Mutations in a minibinder directed at a four-helix bundle protein

Target, a four-helix bundle protein from bacterial candidate phyla: MFVFEKFPVYQLAEKLSRQIEDCVFNNPDIDFNIKNQLSRALTSITSNIAEGSGKFTGKDKKNFYIIARGSTHECVSLVKTLYNQKFINKEIYTSIYIDFETISKMLTGLIGAMMSR

Starting binder, 93 residues: NNEEVKEMSIDDLEDIVINIKATVKFAKSYKADADLAKSVIKKVSDKEIRKLIEEIVSILEELVEADGDKIEKLIKKADKKLDKLMKVLEKKQ

The largely helical target site combined a nonpolar patch (Val3, Phe7, Pro8, Met106, Leu110, Met114) with charged residues (Lys6, Lys61, Asp99, Arg117). The binder met it with helices 1 and 2 and their connecting loop. All structures and binding effects described here were inferred by computation, not observed. Each design was made from, and compared with, the best so far, termed the working design.

1. T23V replaced a helix 1 threonine that lay against target Pro8 and Met106. Due to this mutation, the predicted interaction was undermined, and it was discarded. Val23 kept only Met106, and the binder shifted, making some new contacts but losing others, including its Asp15 salt bridge to target Arg117. A methyl group may have fitted poorly where the hydroxyl had been.

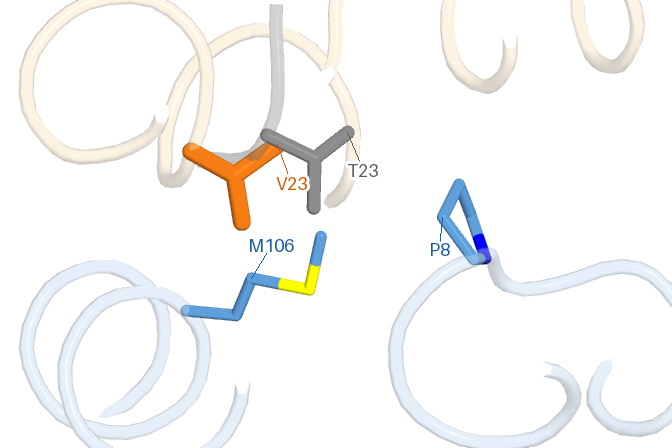
T23V, with the old side chain gray, the new one orange, and target Pro8 and Met106 blue. The close-ups each come from a single predicted structure, whose polar contacts are dashed; the discussion ignores those that don't recur across predictions.

2. I18Y and T23Y altered helix 1, where Ile18 contacted target Met114 and Arg117, and Thr23 target Pro8 and Met106. For predicted binding, the pair was highly detrimental and was dropped. No reliable pose emerged; one or both rings were perhaps too bulky for this face.

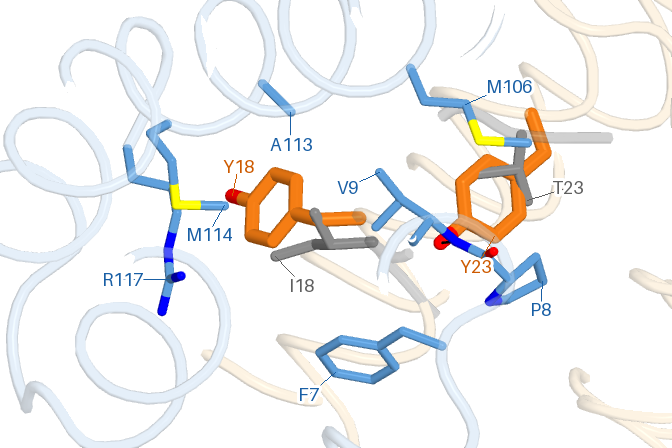
I18Y and T23Y with target Pro8, Met106, Met114 and Arg117.

3. N19H changed a helix 1 residue resting on target Phe7, and S39F a helix 2 residue hydrogen-bonded to target Lys6. The variant's computed affinity appeared higher, and it became the working design. His19 kept Phe7, reached target Leu110 and hydrogen-bonded to target Tyr65, while Phe39 gave up the hydrogen bond and lay against target Met1 and Lys6. Either ring may have helped by burying more surface.

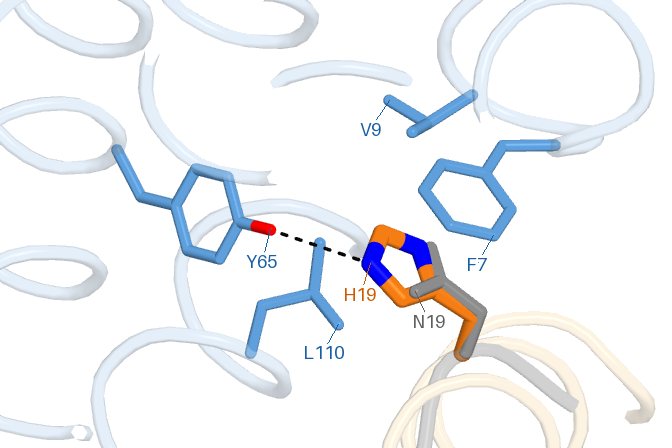
N19H with target Phe7, Tyr65 and Leu110.

4. K28Q replaced a loop lysine that formed a salt bridge with target Asp99 but sat near target Lys15. With K28Q, the binder was predicted to hold the target more firmly, and the mutation was kept. Gln28 hydrogen-bonded to target Asp99 and Thr102 and contacted Leu12. The neutral amide probably preserved polar pairing while relieving repulsion between the lysines.

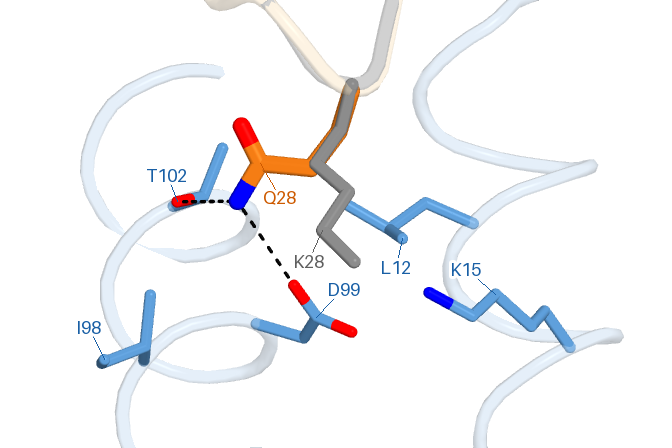
K28Q with target Leu12, Lys15, Asp99 and Thr102.

5. A22R changed a helix 1 alanine touching target Leu110, and F26Y a loop residue lying across target Thr102, Lys105 and Met106. If both were introduced, binding was expected to weaken, so neither was retained. Arg22 added target Gly109, and Tyr26 kept the same partners. The contacts gave no clear cause, although polar groups can be costly beside a nonpolar surface.

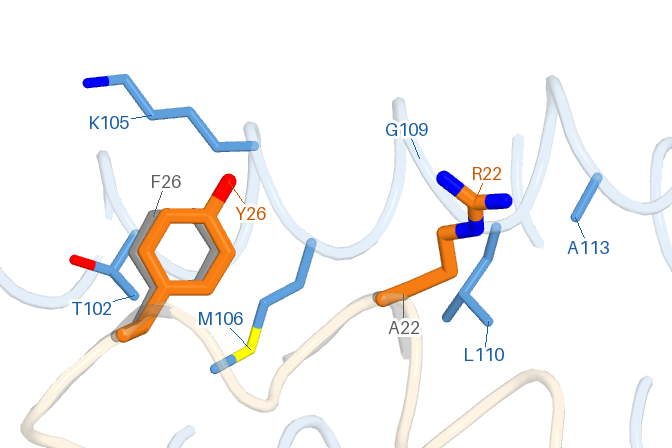
F26Y and A22R with target Thr102, Lys105, Met106, Gly109 and Leu110.

6. I16V shortened a helix 1 side chain that leaned on target Val3. The modelled outcome was a more stable complex, and the mutation was carried forward. Val16 only grazed target Val3 and Phe7, so the contacts did not explain the gain.

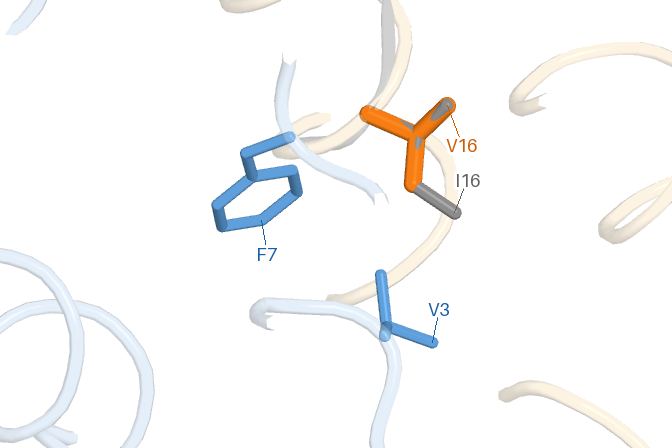
I16V with target Val3 and Phe7.

7. Q28N shortened the loop residue engaging target Leu12, Asp99 and Thr102, while A32N enlarged a helix 2 residue on target Pro8. Due to these mutations, the computed interaction was severely undermined, and both were rejected. Asn28 retained only the Asp99 hydrogen bond, and Asn32 added target Gln11. Lost reach at position 28 or crowding at 32 could have been responsible.

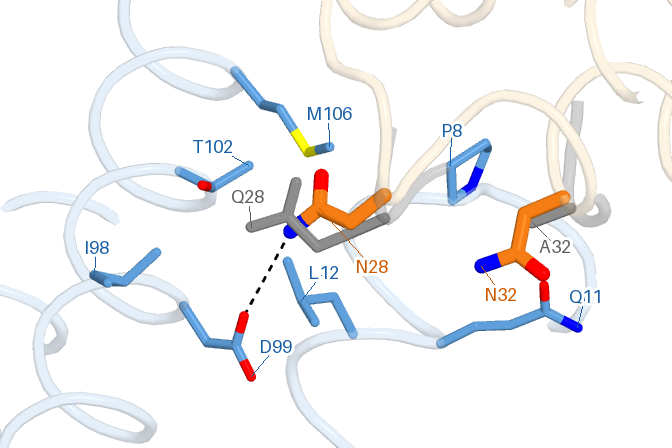
Q28N and A32N with target Pro8, Gln11, Leu12, Asp99 and Thr102.

8. F26Y altered the loop ring on target Thr102, Lys105 and Met106, and F39Q the helix 2 ring on target Met1, Val3 and Lys6. For modelled binding, the combination was very harmful and was set aside. Tyr26 again kept its partners, whereas Gln39 merely brushed Met1. Lost nonpolar packing plausibly contributed, though neither mutation was tested alone.

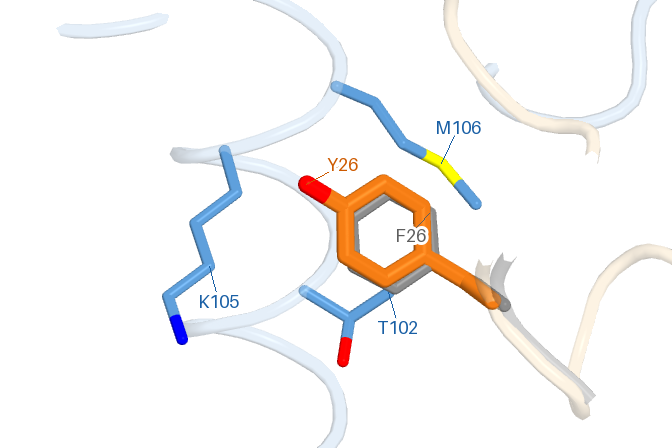
F26Y with target Thr102, Lys105 and Met106.

9. A32V and L36I changed helix 2, where Ala32 touched target Pro8, and Leu36 target Lys6 and Phe7. Predicted affinity seemed far lower than that of the working design, which stood. Val32 added target Gln11 and Ile36 added Pro8, but binder Phe39 lost target Val3. Beta-branched side chains suit helices less well and may have disturbed the seating of this one.

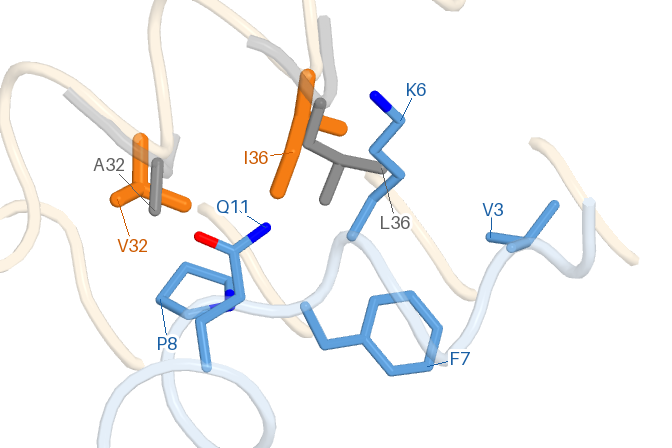
L36I and A32V with target Val3, Lys6, Phe7, Pro8 and Gln11.

10. D15S removed a helix 1 carboxylate paired with target Lys61. With D15S, the modelled binder held the target less firmly, so aspartate stayed. Ser15 scarcely reached Lys61, suggesting that the salt bridge had been useful.

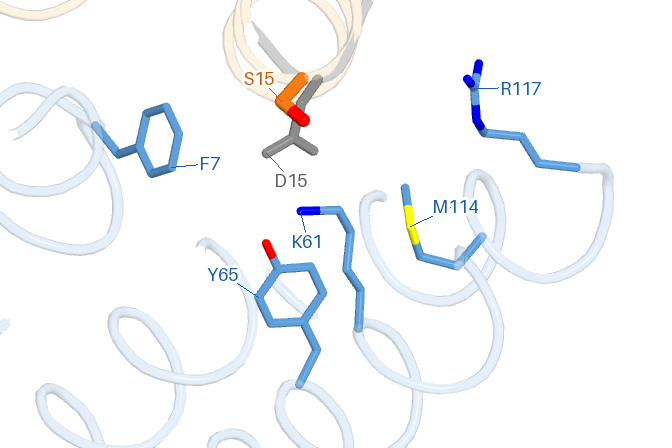
D15S with target Lys61, Tyr65 and Arg117.

11. K25G changed a loop residue with no consistent target contact, and F39A removed the ring covering target Met1, Val3 and Lys6. If both were made, weaker binding was predicted, and they were not adopted. Gly25 also lacked a steady partner, and Ala39 kept only Lys6. Reduced packing or a more flexible loop could account for the loss.

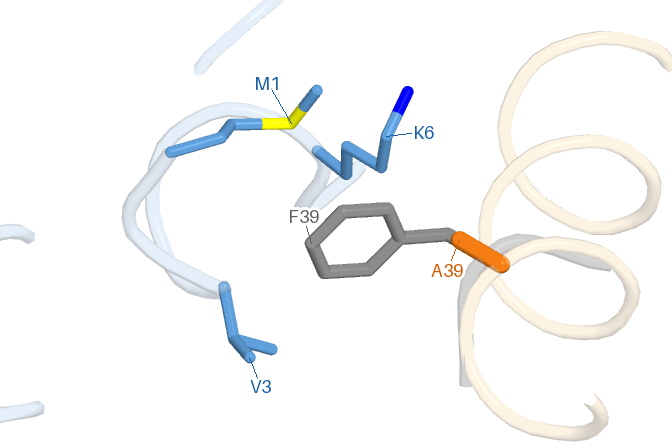
F39A with target Met1, Val3 and Lys6.

12. S29Y enlarged a loop serine that skimmed target Pro8 and Met106, and F39D placed a charge where the ring met target Met1, Val3 and Lys6. The computed outcome was a much less stable complex, and the design was discarded. Tyr29 settled on Pro8 and Met106, Asp39 traded its packing for a Lys6 salt bridge, and binder Asp15 gained target Phe7 and Ser53. However, binder Gln28 lost target Leu12 and its hydrogen bonds to Asp99 and Thr102, possibly displaced by the neighbouring tyrosine.

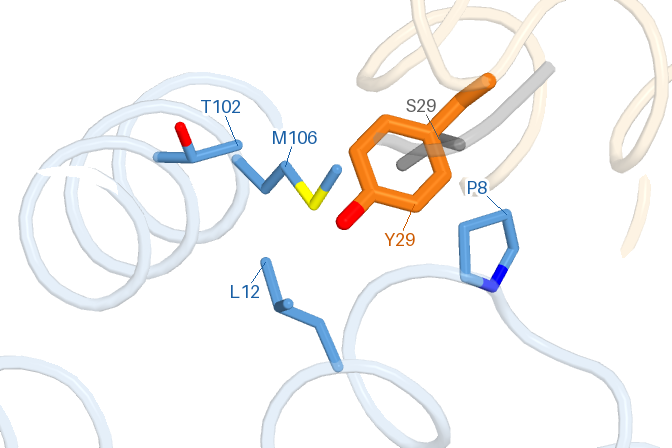
S29Y with target Pro8, Leu12, Thr102 and Met106.

13. T23A trimmed the helix 1 residue on target Pro8 and Met106, and D33N neutralized a helix 2 residue in marginal contact with Pro8. Due to this pair, the predicted interaction was reinforced, and both entered the working design. Ala23 kept both partners, and Asn33 rested more fully on Pro8. A small, helix-favoring side chain or the removal of charge beside the proline may have improved the fit.

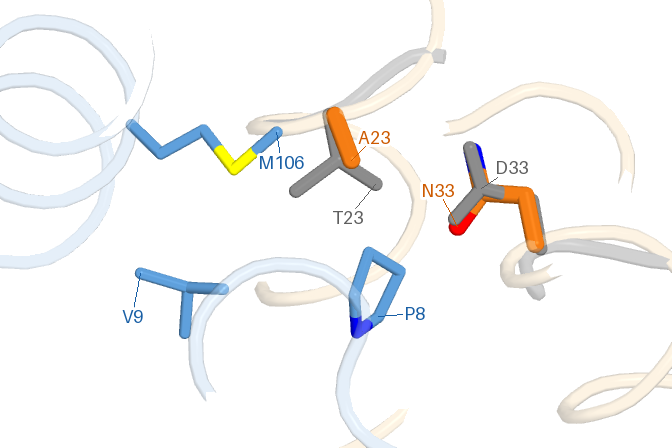
T23A and D33N with target Pro8, Val9 and Met106.

14. D11Q in helix 1 and V57I in helix 3 changed residues lacking steady target contacts. For predicted binding, they were roughly neutral and were not kept. Gln11 hydrogen-bonded to the backbone of target Phe56, while Ile57 stayed off the interface. Such a peripheral bond may simply have replaced one to water.

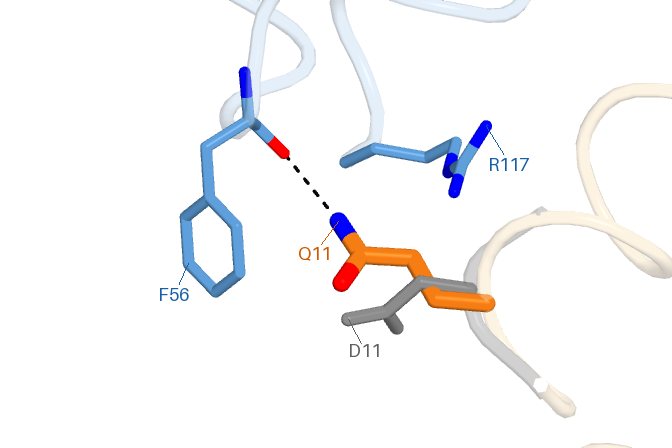
D11Q with target Phe56 and Arg117.

15. H19R replaced the histidine engaging target Phe7, Tyr65 and Leu110, and V40I a helix 2 valine that grazed target Val3. Computed affinity appeared far below that of the working design, and both were dropped. The binder could not be placed reliably. A long, charged arginine probably suited the histidine's niche poorly, although V40I could have contributed.

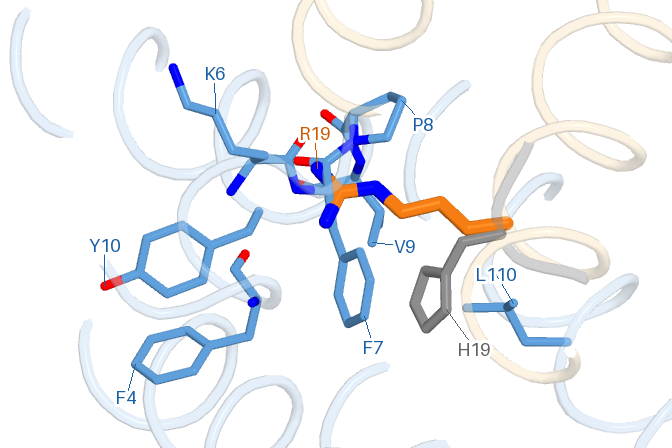
H19R laid onto the earlier design's pose, with target Phe7, Pro8, Val9 and Leu110.

16. A22P changed the helix 1 alanine on target Met106 and Leu110, and F39S restored serine where the ring covered target Met1, Val3 and Lys6. With both, the binder was predicted to hold the target far less firmly, and neither was retained. Pro22 kept only Leu110 and Ser39 only Lys6; binder Met8 and Asn33 also lost target Val3 and Pro8, respectively. Proline may have distorted the helix, compounding the loss of the ring.

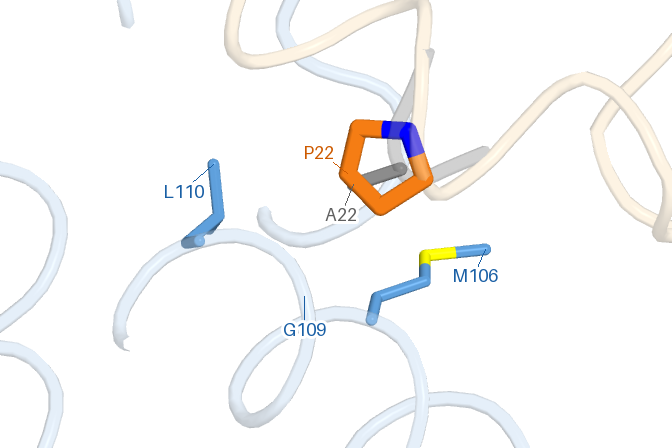
A22P with target Met106, Gly109 and Leu110.

17. H19D alone replaced the histidine that contacted target Phe7 and Leu110 and hydrogen-bonded to Tyr65. If it was introduced, binding was expected to weaken greatly, so histidine stayed. Again no dependable pose was found, consistent with this partly nonpolar niche disfavoring charge of either sign.

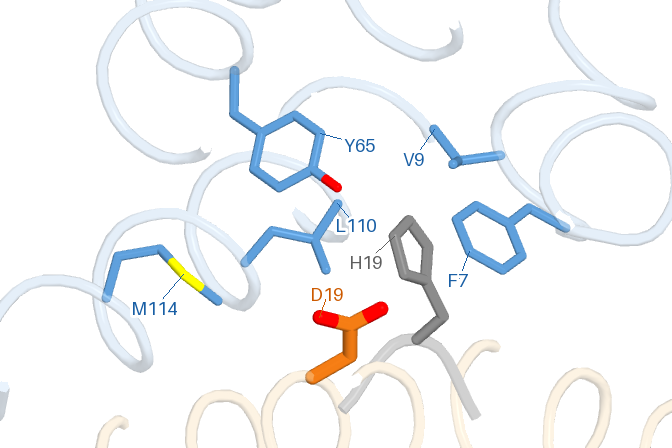
H19D with target Phe7, Tyr65 and Leu110.

18. D12E lengthened a helix 1 residue that by now had no persistent target contact. The modelled outcome was an essentially unchanged complex, and the working design stood. Glu12 likewise found no partner, probably leaving the same charge facing solvent.

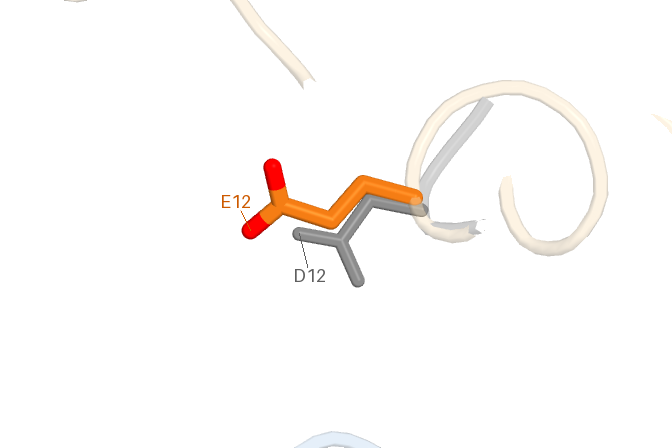
D12E, with no target residue close enough to be drawn.

19. E65K in helix 3 and K87A in helix 4 altered charges with no regular target contact. Under these mutations, the predicted interaction was about the same, and they were not adopted. Neither new residue engaged the target, presumably because both lay outside the binding face.

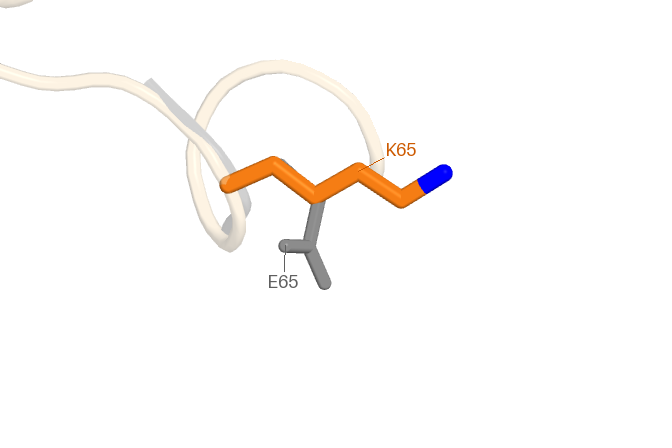
E65K, with no target residue near enough to be shown.

The best design carried I16V, N19H, T23A, K28Q, D33N and S39F. Its interface was modelled with confidence, and its predicted binding was far better than that of the starting binder.

Final binder: NNEEVKEMSIDDLEDVVIHIKAAVKFAQSYKANADLAKFVIKKVSDKEIRKLIEEIVSILEELVEADGDKIEKLIKKADKKLDKLMKVLEKKQ

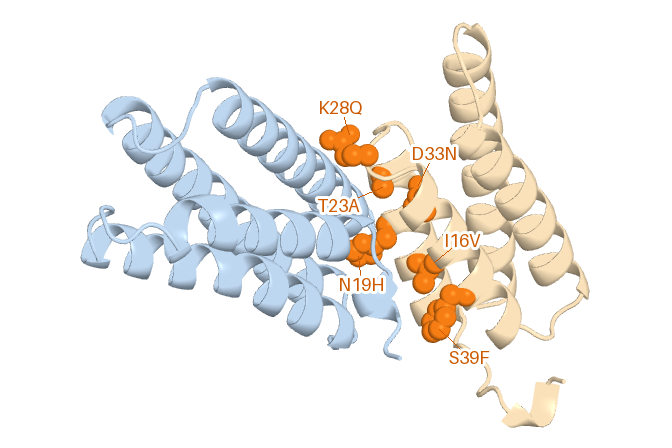
The whole final complex, with the target pale blue, the binder pale orange, and side chains differing from the start as orange spheres.

Overall, the predictions favored close nonpolar packing supported by well-placed polar groups. In binder helix 1, this meant histidine at 19 for target Phe7, Tyr65 and Leu110, aspartate at 15 for target Lys61, valine at 16, and alanines at 22 and 23 against target Met106. Binder Glu14 paired with target Arg117, and binder Ile18 covered target Leu110, Ala113 and Met114. In the loop, the predictions favored phenylalanine at 26 and a neutral glutamine at 28, long enough to reach target Asp99 and Thr102. In helix 2, they favored Ala32, Asn33 and Leu36 along target Lys6 to Pro8, with Phe39 covering the target's N-terminus. Several of these preferences rested only on paired mutations.

The predictions disfavored aspartate at binder position 19, valine at 23 and loss of the charge at 15. Paired mutations also argued against arginine at 19, tyrosine at 18, 23, 26 or 29, arginine or proline at 22, a shorter amide at 28, larger residues at 32, isoleucine at 36, and small or polar residues at 39. Mutations away from the interface offered no predicted gain.